Editing a minibinder against ClpS

The target is the ATP-dependent Clp protease adapter protein ClpS, from Cyanobacteriota.

Target sequence: MSTAPTVTPERSNQTVRKTYPNYKVIVLNDDFNTFQHVAECLVKYIPGMTGDLAWDLTNQVHYEGQAIVWVGPQEPAELYHQQLRRAGLTMAPLEAA

Starting binder sequence: GPEFDWERMFRINRRFYEAFKKRLKELAAAGASPAELRKLRLERKRKEYEFFTREYEKAKERQ

All structures here are computed, and the effects on binding are estimates drawn from them, untested by experiment.

Round 1. Problem: Can P2E be regarded as beneficial for engaging the target? Solution: No, it is predicted to be detrimental. The binder's P2, in a loop, only grazes target D52, and with glutamate there the complex cannot be modelled reliably. Repulsion between the two acids is a possible cause. The starting design remains the reference, the best design so far, on which each new edit is made.

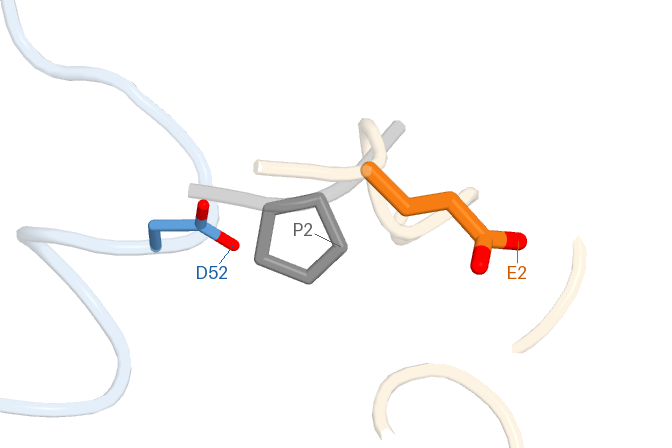
P2E beside target D52, with the old side chain in gray, the new one in orange and the target residue in blue. Dashes in these pictures mark polar contacts in a single prediction; only those that persist from model to model count as bonds in the text.

Round 2. Problem: Is the E48W version a better binder than the reference? Solution: No, it is predicted to be far poorer. In binder helix 2, E48 lies against target T34 and hydrogen bonds to the backbone of target F35 and Q36. The variant has no dependable placement, plausibly because tryptophan is much bulkier and cannot accept those bonds.

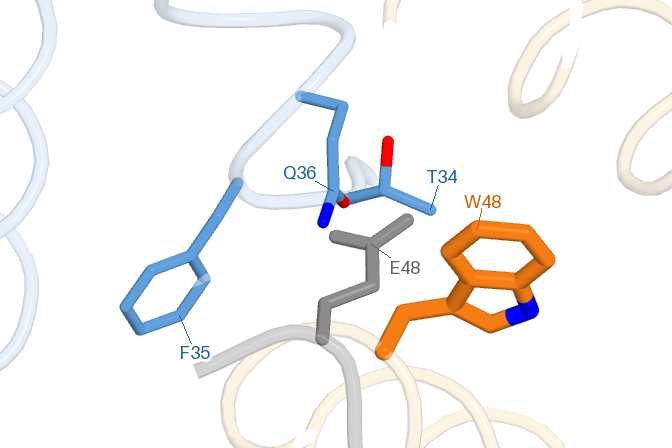
E48W with target T34, F35 and Q36.

Round 3. Problem: How is binding affected by R44Y+E57Q? Solution: Positively, according to the prediction. In helix 2, binder R44 hardly reaches target T34, whereas Y44 rests against it, and binder E48 gains contact with target F35. Position 57, on the same helix, has no lasting target contact before or after. The ring's packing is the likelier cause, although neither edit is tested alone. Both enter the reference.

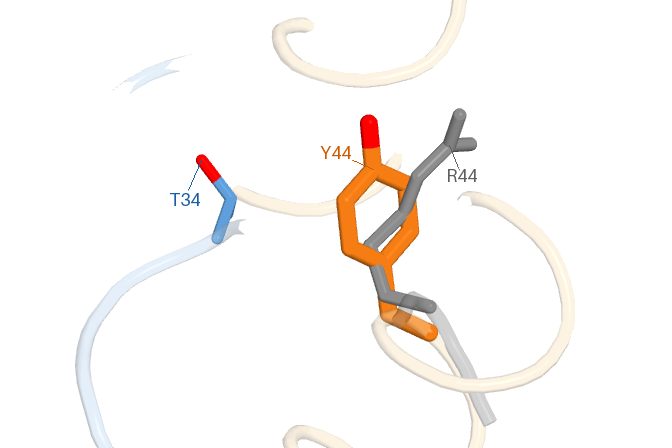
R44Y with target T34.

Round 4. Problem: Is the F10Y+R41Y variant a stronger binder? Solution: No, it is predicted to be much weaker. In helix 1, binder F10 sits against target Q36, A39 and E40, with a backbone hydrogen bond to Q36, while R41 in helix 2 meets target F32. No convincing complex emerges. An added hydroxyl may fit poorly at position 10, but either edit could be responsible.

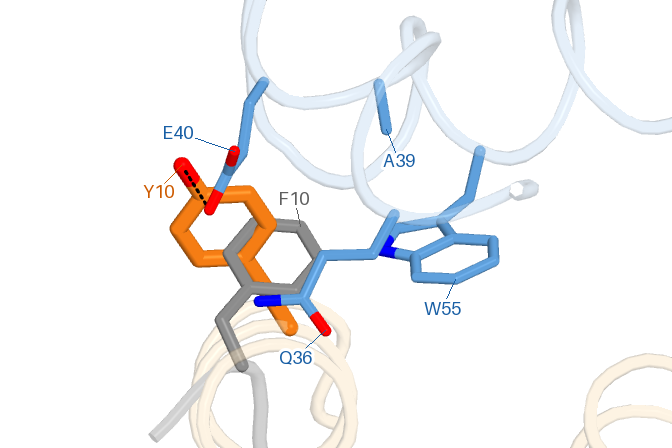
F10Y with target Q36, A39, E40 and W55.

Round 5. Problem: Can E48D+Y49L be considered beneficial for binding? Solution: No, it is computed to be detrimental. Binder D48 keeps the glutamate's contacts. Next door in helix 2, Y49 touches target F35, N59 and Y63, whereas L49 touches F35 and H62. Binder Y56 gains contact with target W55, but binder R38 and K45 stop packing against target D31 and F35, respectively. The two smaller side chains may shift how the helix sits.

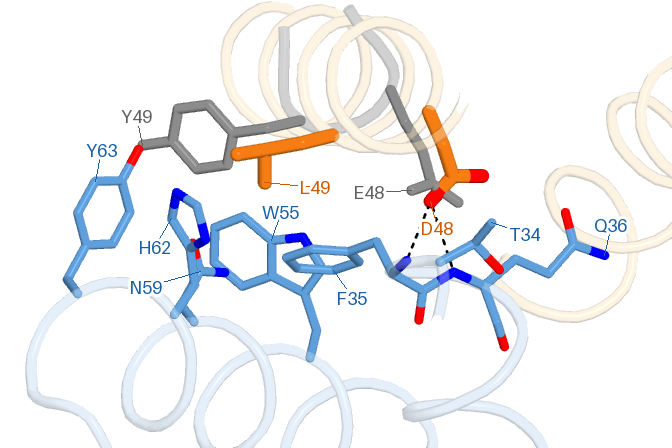
E48D+Y49L with target T34, F35, Q36, W55, N59, H62 and Y63.

Round 6. Problem: Does F4Q+E18P make a better binder than the reference? Solution: No, a far poorer one is predicted. The binder's loop residue F4 only brushes target D52, and its E18 has no stable target contact, so contacts hardly explain why the variant lacks a reliable placement. Proline may disrupt helix 1, though its effect is not isolated.

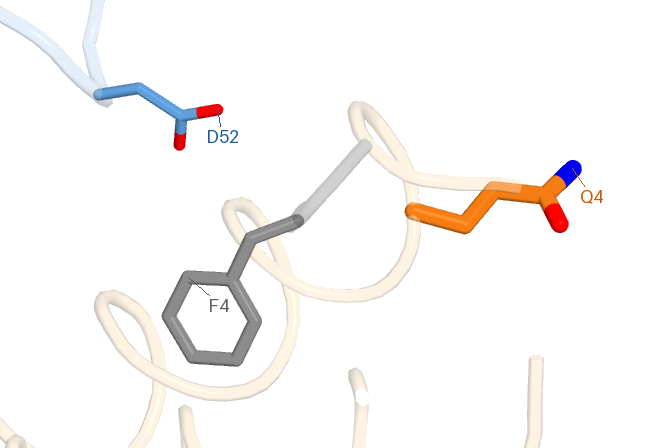
F4Q near target D52, with the variant laid onto the earlier design's pose.

Round 7. Problem: How is binding affected by E48Y+Y56R? Solution: Very negatively, in the prediction. In the reference, binder E48 hydrogen bonds to the backbone of target F35 and Q36, while Y56, further along helix 2, skims target D52. The variant gives no trustworthy complex. Its resemblance to round 2 suggests that an aromatic ring suits position 48 poorly, but this round cannot separate the edits.

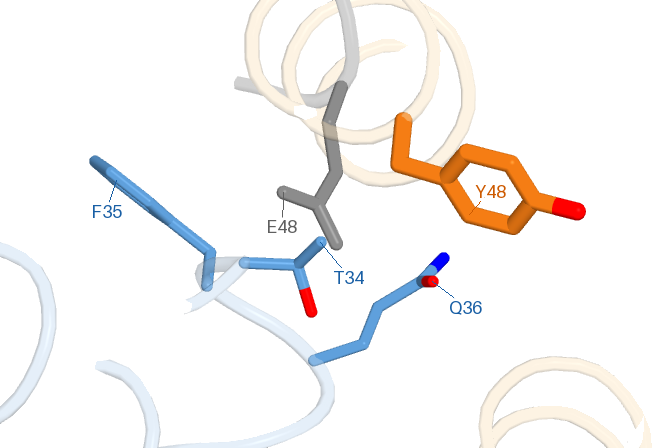
E48Y with target T34, F35 and Q36.

Round 8. Problem: Is the E48L variant a stronger binder? Solution: No, it is expected to be weaker. Leucine touches target T34 and Q36 and has a backbone hydrogen bond to Q36, but lacks the carboxylate that holds the target backbone. Binder F10 and N13 lose their hydrogen bonds to Q36, and binder R38 loses packing with target D31. New contacts, from binder F10 to target V43 and binder Y49 to target W55 and N59, apparently do not compensate.

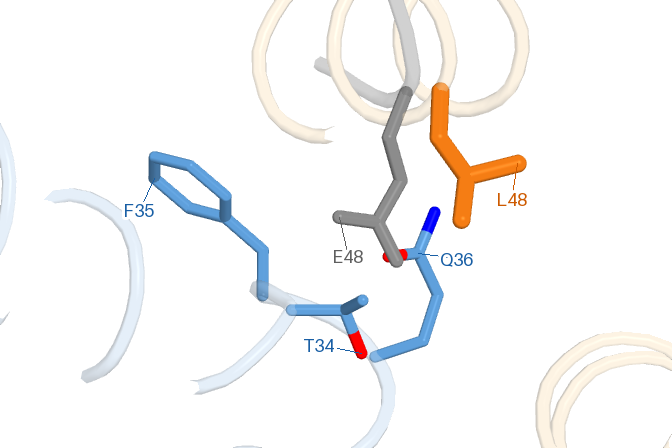
E48L with target T34, F35 and Q36.

Round 9. Problem: Can F10M+Y49H be regarded as helpful for engaging the target? Solution: No, it is predicted to be harmful. Binder M10 keeps target Q36 and E40 but loses A39. Binder H49 retains target F35 and Y63, adds W55 and hydrogen bonds to N59, while binder F52 loses target Q36. The original, larger side chains may fill these surfaces better, though each edit's share is unknown.

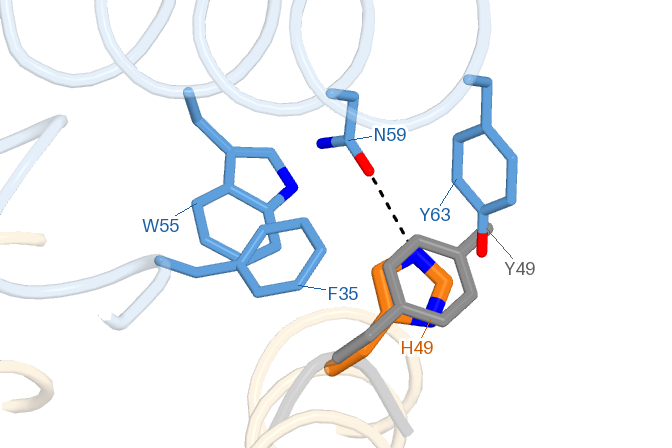
Y49H with target F35, W55, N59 and Y63.

Round 10. Problem: Is the F10D+T53Y version a better binder than the reference? Solution: No, it is computed to be far poorer. Binder T53, in helix 2, scarcely meets target W55, whereas binder F10 covers target Q36, A39 and E40. The variant cannot be placed with confidence. Trading that ring for a negative charge near E40 is a plausible cause, and extra bulk at position 53 may contribute.

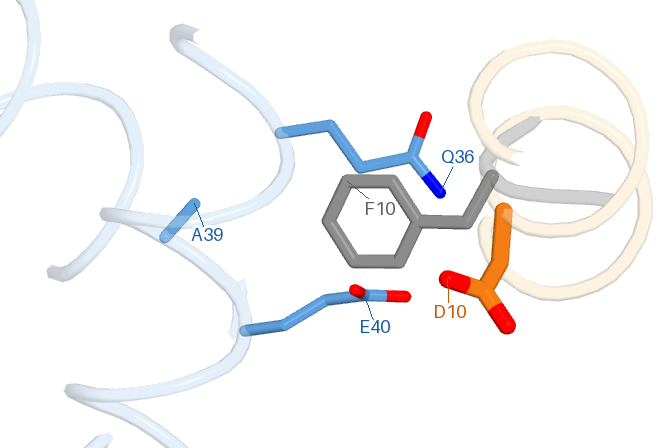
F10D with target Q36, A39 and E40, the variant superimposed on the earlier design's pose.

Round 11. Problem: What does W6E do to binding? Solution: The predicted effect is strongly negative. In helix 1, binder W6 lies across target G51, D52 and W55 and hydrogen bonds to D52. With glutamate, no dependable bound arrangement appears, probably because a broad ring and a hydrogen bond donor give way to an acid facing another acid.

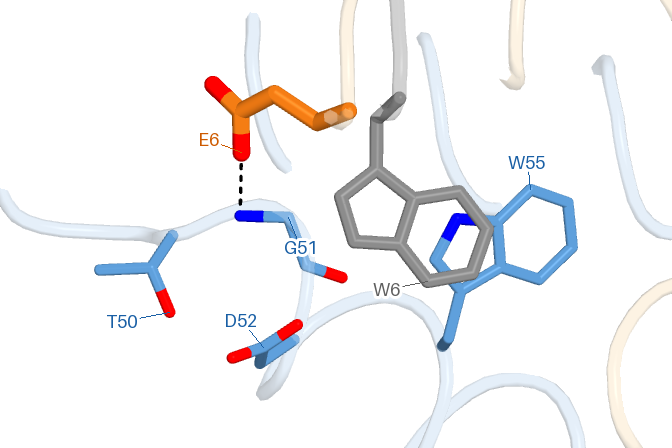
W6E with target T50, G51, D52 and W55.

Round 12. Problem: Is the Y56R variant a stronger binder? Solution: Yes, it is predicted to be stronger. Where binder Y56 only skims target D52, R56 forms salt bridges with target D52 and D56 and leans on W55, although binder F52 loses target Q36. A long, positive side chain appears to suit this acidic patch, which points to E48Y as the trouble in round 7. Y56R joins the reference.

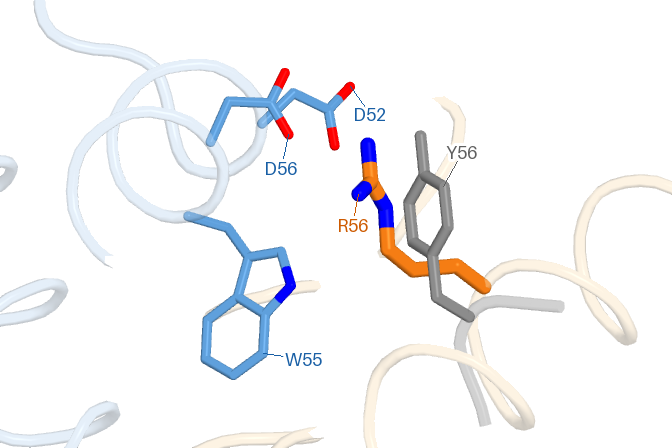
Y56R with target D52, W55 and D56.

Round 13. Problem: Can W6L be considered beneficial for binding? Solution: No, it is predicted to be highly detrimental. Leucine keeps only target G51, giving up W55 and both the packing and the hydrogen bond with D52. Binder F4 picks up D52, but binder F10 loses its hydrogen bond to target Q36, and binder R14 its salt bridge with target E40. Hydrophobicity alone seems insufficient at position 6.

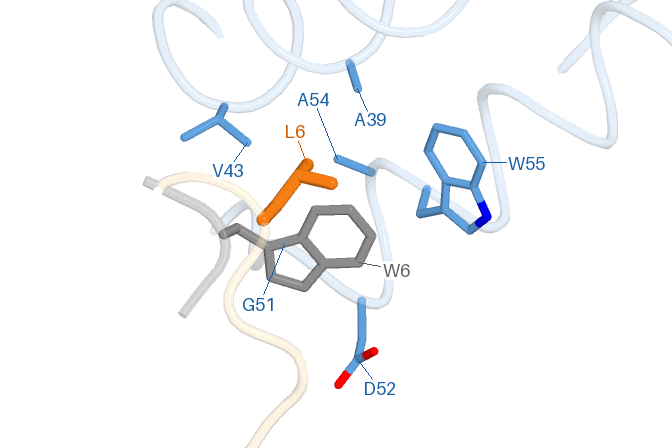
W6L with target A39, V43, G51, D52, A54 and W55.

Round 14. Problem: Does R14F+K21Q give a better binder than the reference? Solution: Yes, it is computed to be the better one. In helix 1, binder R14 forms a salt bridge with target E40, whereas F14 merely brushes target Q36. Binder position 21 has no persistent target contact in either form. The contacts do not explain the gain, and neither edit can be credited alone. Both are carried into the reference.

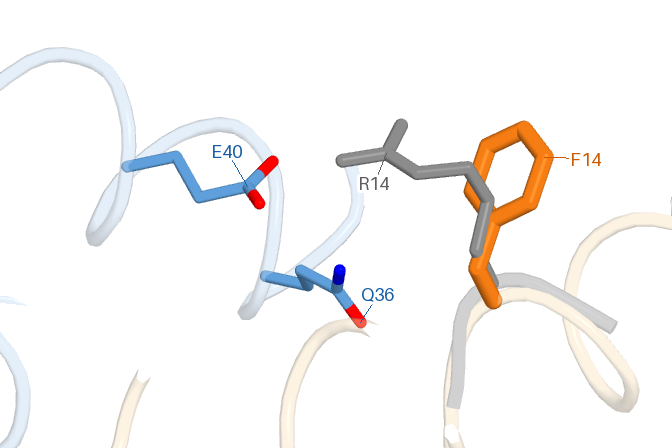
R14F with target Q36 and E40.

Round 15. Problem: How is binding affected by N13M+R56Y? Solution: Very negatively, as modelled. The edits remove the amide of binder N13, in helix 1, which hydrogen bonds to target Q36, and the charge of binder R56, which pairs with target D52 and D56. No reliable complex results. Undoing round 12 probably accounts for some of the loss, but the cost of N13M alone is unknown.

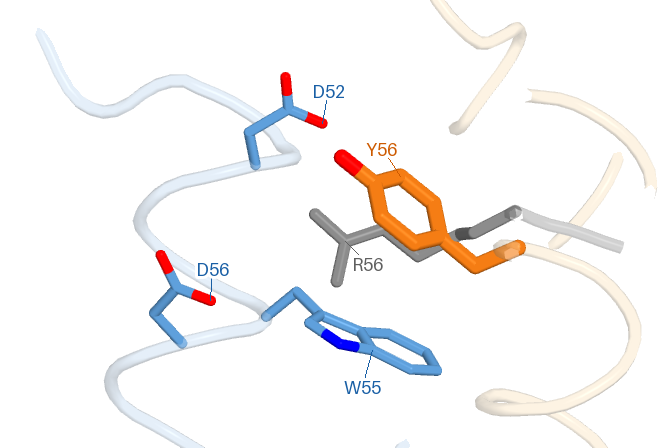
R56Y with target D52, W55 and D56.

Round 16. Problem: Is the W6K+K45W variant a stronger binder? Solution: No, it is expected to be far weaker. In helix 2, binder K45 hydrogen bonds to the backbone of target D30 and N33 and rests on F35. The variant's placement is uncertain. Tryptophan may crowd that target loop, but rounds 11 and 13 suggest that taking binder W6 away from target G51, D52 and W55 could be enough.

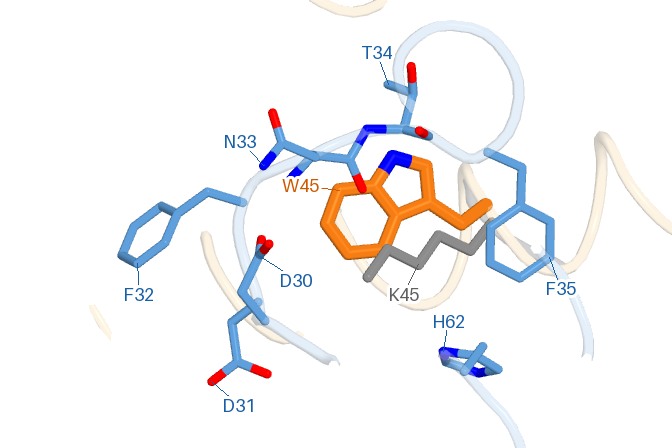
K45W with target D30 through F35 and H62, the variant laid onto the earlier design's pose.

Round 17. Problem: Can F10R+E48D be regarded as beneficial for engaging the target? Solution: No, it is predicted to be severely detrimental. No credible bound arrangement is found. Since binder D48 keeps its bonds to the backbone of target F35 and Q36 in round 5, suspicion falls more on the loss of binder F10's ring beside target A39, even though arginine might pair with target E40. The shorter acid may also contribute.

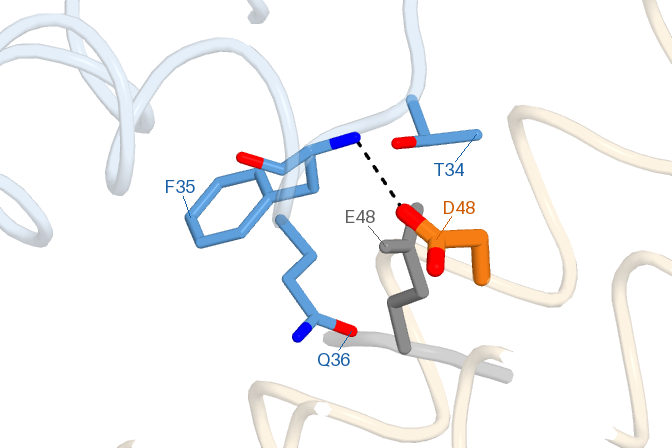
E48D with target T34, F35 and Q36.

Round 18. Problem: Is the R41Y+Y49T version a better binder than the reference? Solution: No, it is predicted to be much poorer. Binder R41 contacts target F32, and binder Y49 contacts target F35 and N59, but the variant cannot be positioned reliably. Threonine may be too short to replace the ring. R41Y also features in the large loss of round 4, yet neither round isolates it.

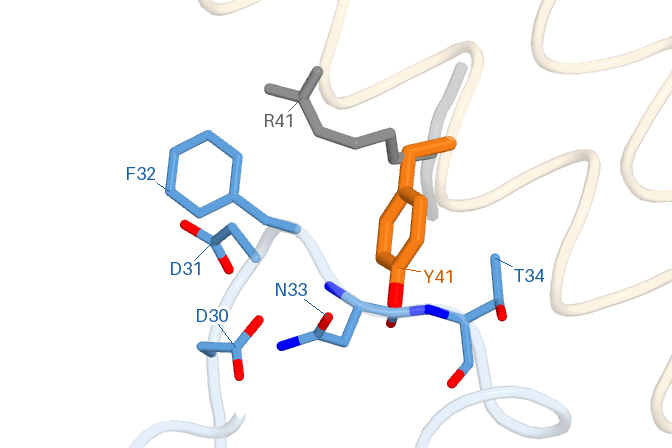
R41Y with target D30 through T34, the variant superimposed on the earlier design's pose.

Round 19. Problem: How does binding respond to F10H+K45R? Solution: Very negatively, by prediction. The variant yields no dependable complex. Histidine is smaller and more polar than binder F10, which covers target Q36, A39 and E40. Arginine keeps the charge of binder K45, but its broader tip may fit poorly against the backbone of target D30 and N33. Either edit could explain the loss.

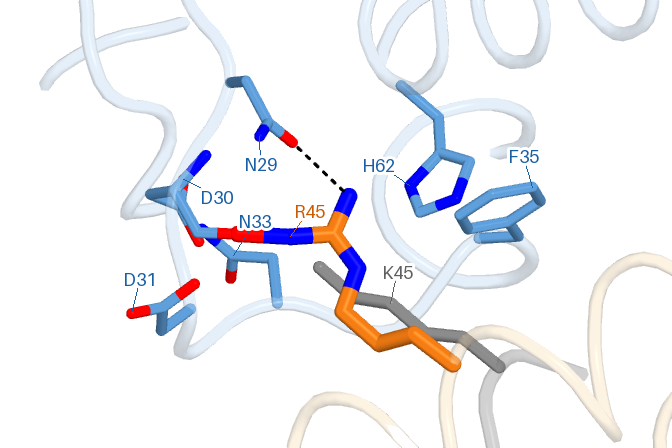
K45R with target N29, D30, D31, N33, F35 and H62.

The best design overall is the reference from round 14, which carries R14F+K21Q+R44Y+Y56R+E57Q. It is predicted to bind far better than the start, and its interface is modelled with confidence.

Final binder sequence: GPEFDWERMFRINFRFYEAFQKRLKELAAAGASPAELRKLRLEYKRKEYEFFTRERQKAKERQ

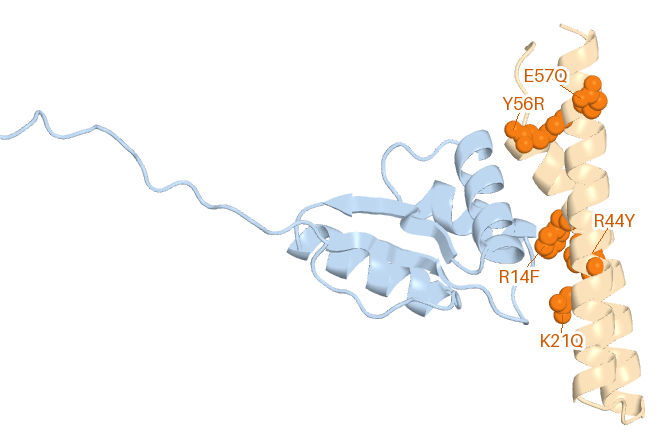
The final complex, with the target in pale blue, the binder in pale orange and the side chains that differ from the start as orange spheres.

On binder helix 1, the predictions favor tryptophan at position 6, spanning target G51, D52 and W55 and hydrogen bonding to D52. They also appear to favor phenylalanine at 10, against target Q36, A39 and E40, although every replacement there comes with a second edit. Binder N13 supplies a hydrogen bond to target Q36, while the salt bridge from position 14 to target E40 seems dispensable.

On binder helix 2, they favor glutamate at 48 to hold the backbone of target F35 and Q36, and arginine at 56 to pair with target D52 and D56. Paired edits give more tentative support to arginine at 41 on target F32, tyrosine at 44 on target T34, lysine at 45 by the backbone of target D30 and N33, and tyrosine at 49 on target F35 and N59.

The predictions argue against shrinking binder W6, putting aromatic or nonpolar side chains at 48, and placing acids near target D52. Less directly, they discourage replacing the binder's rings at 10 and 49 or introducing proline into helix 1.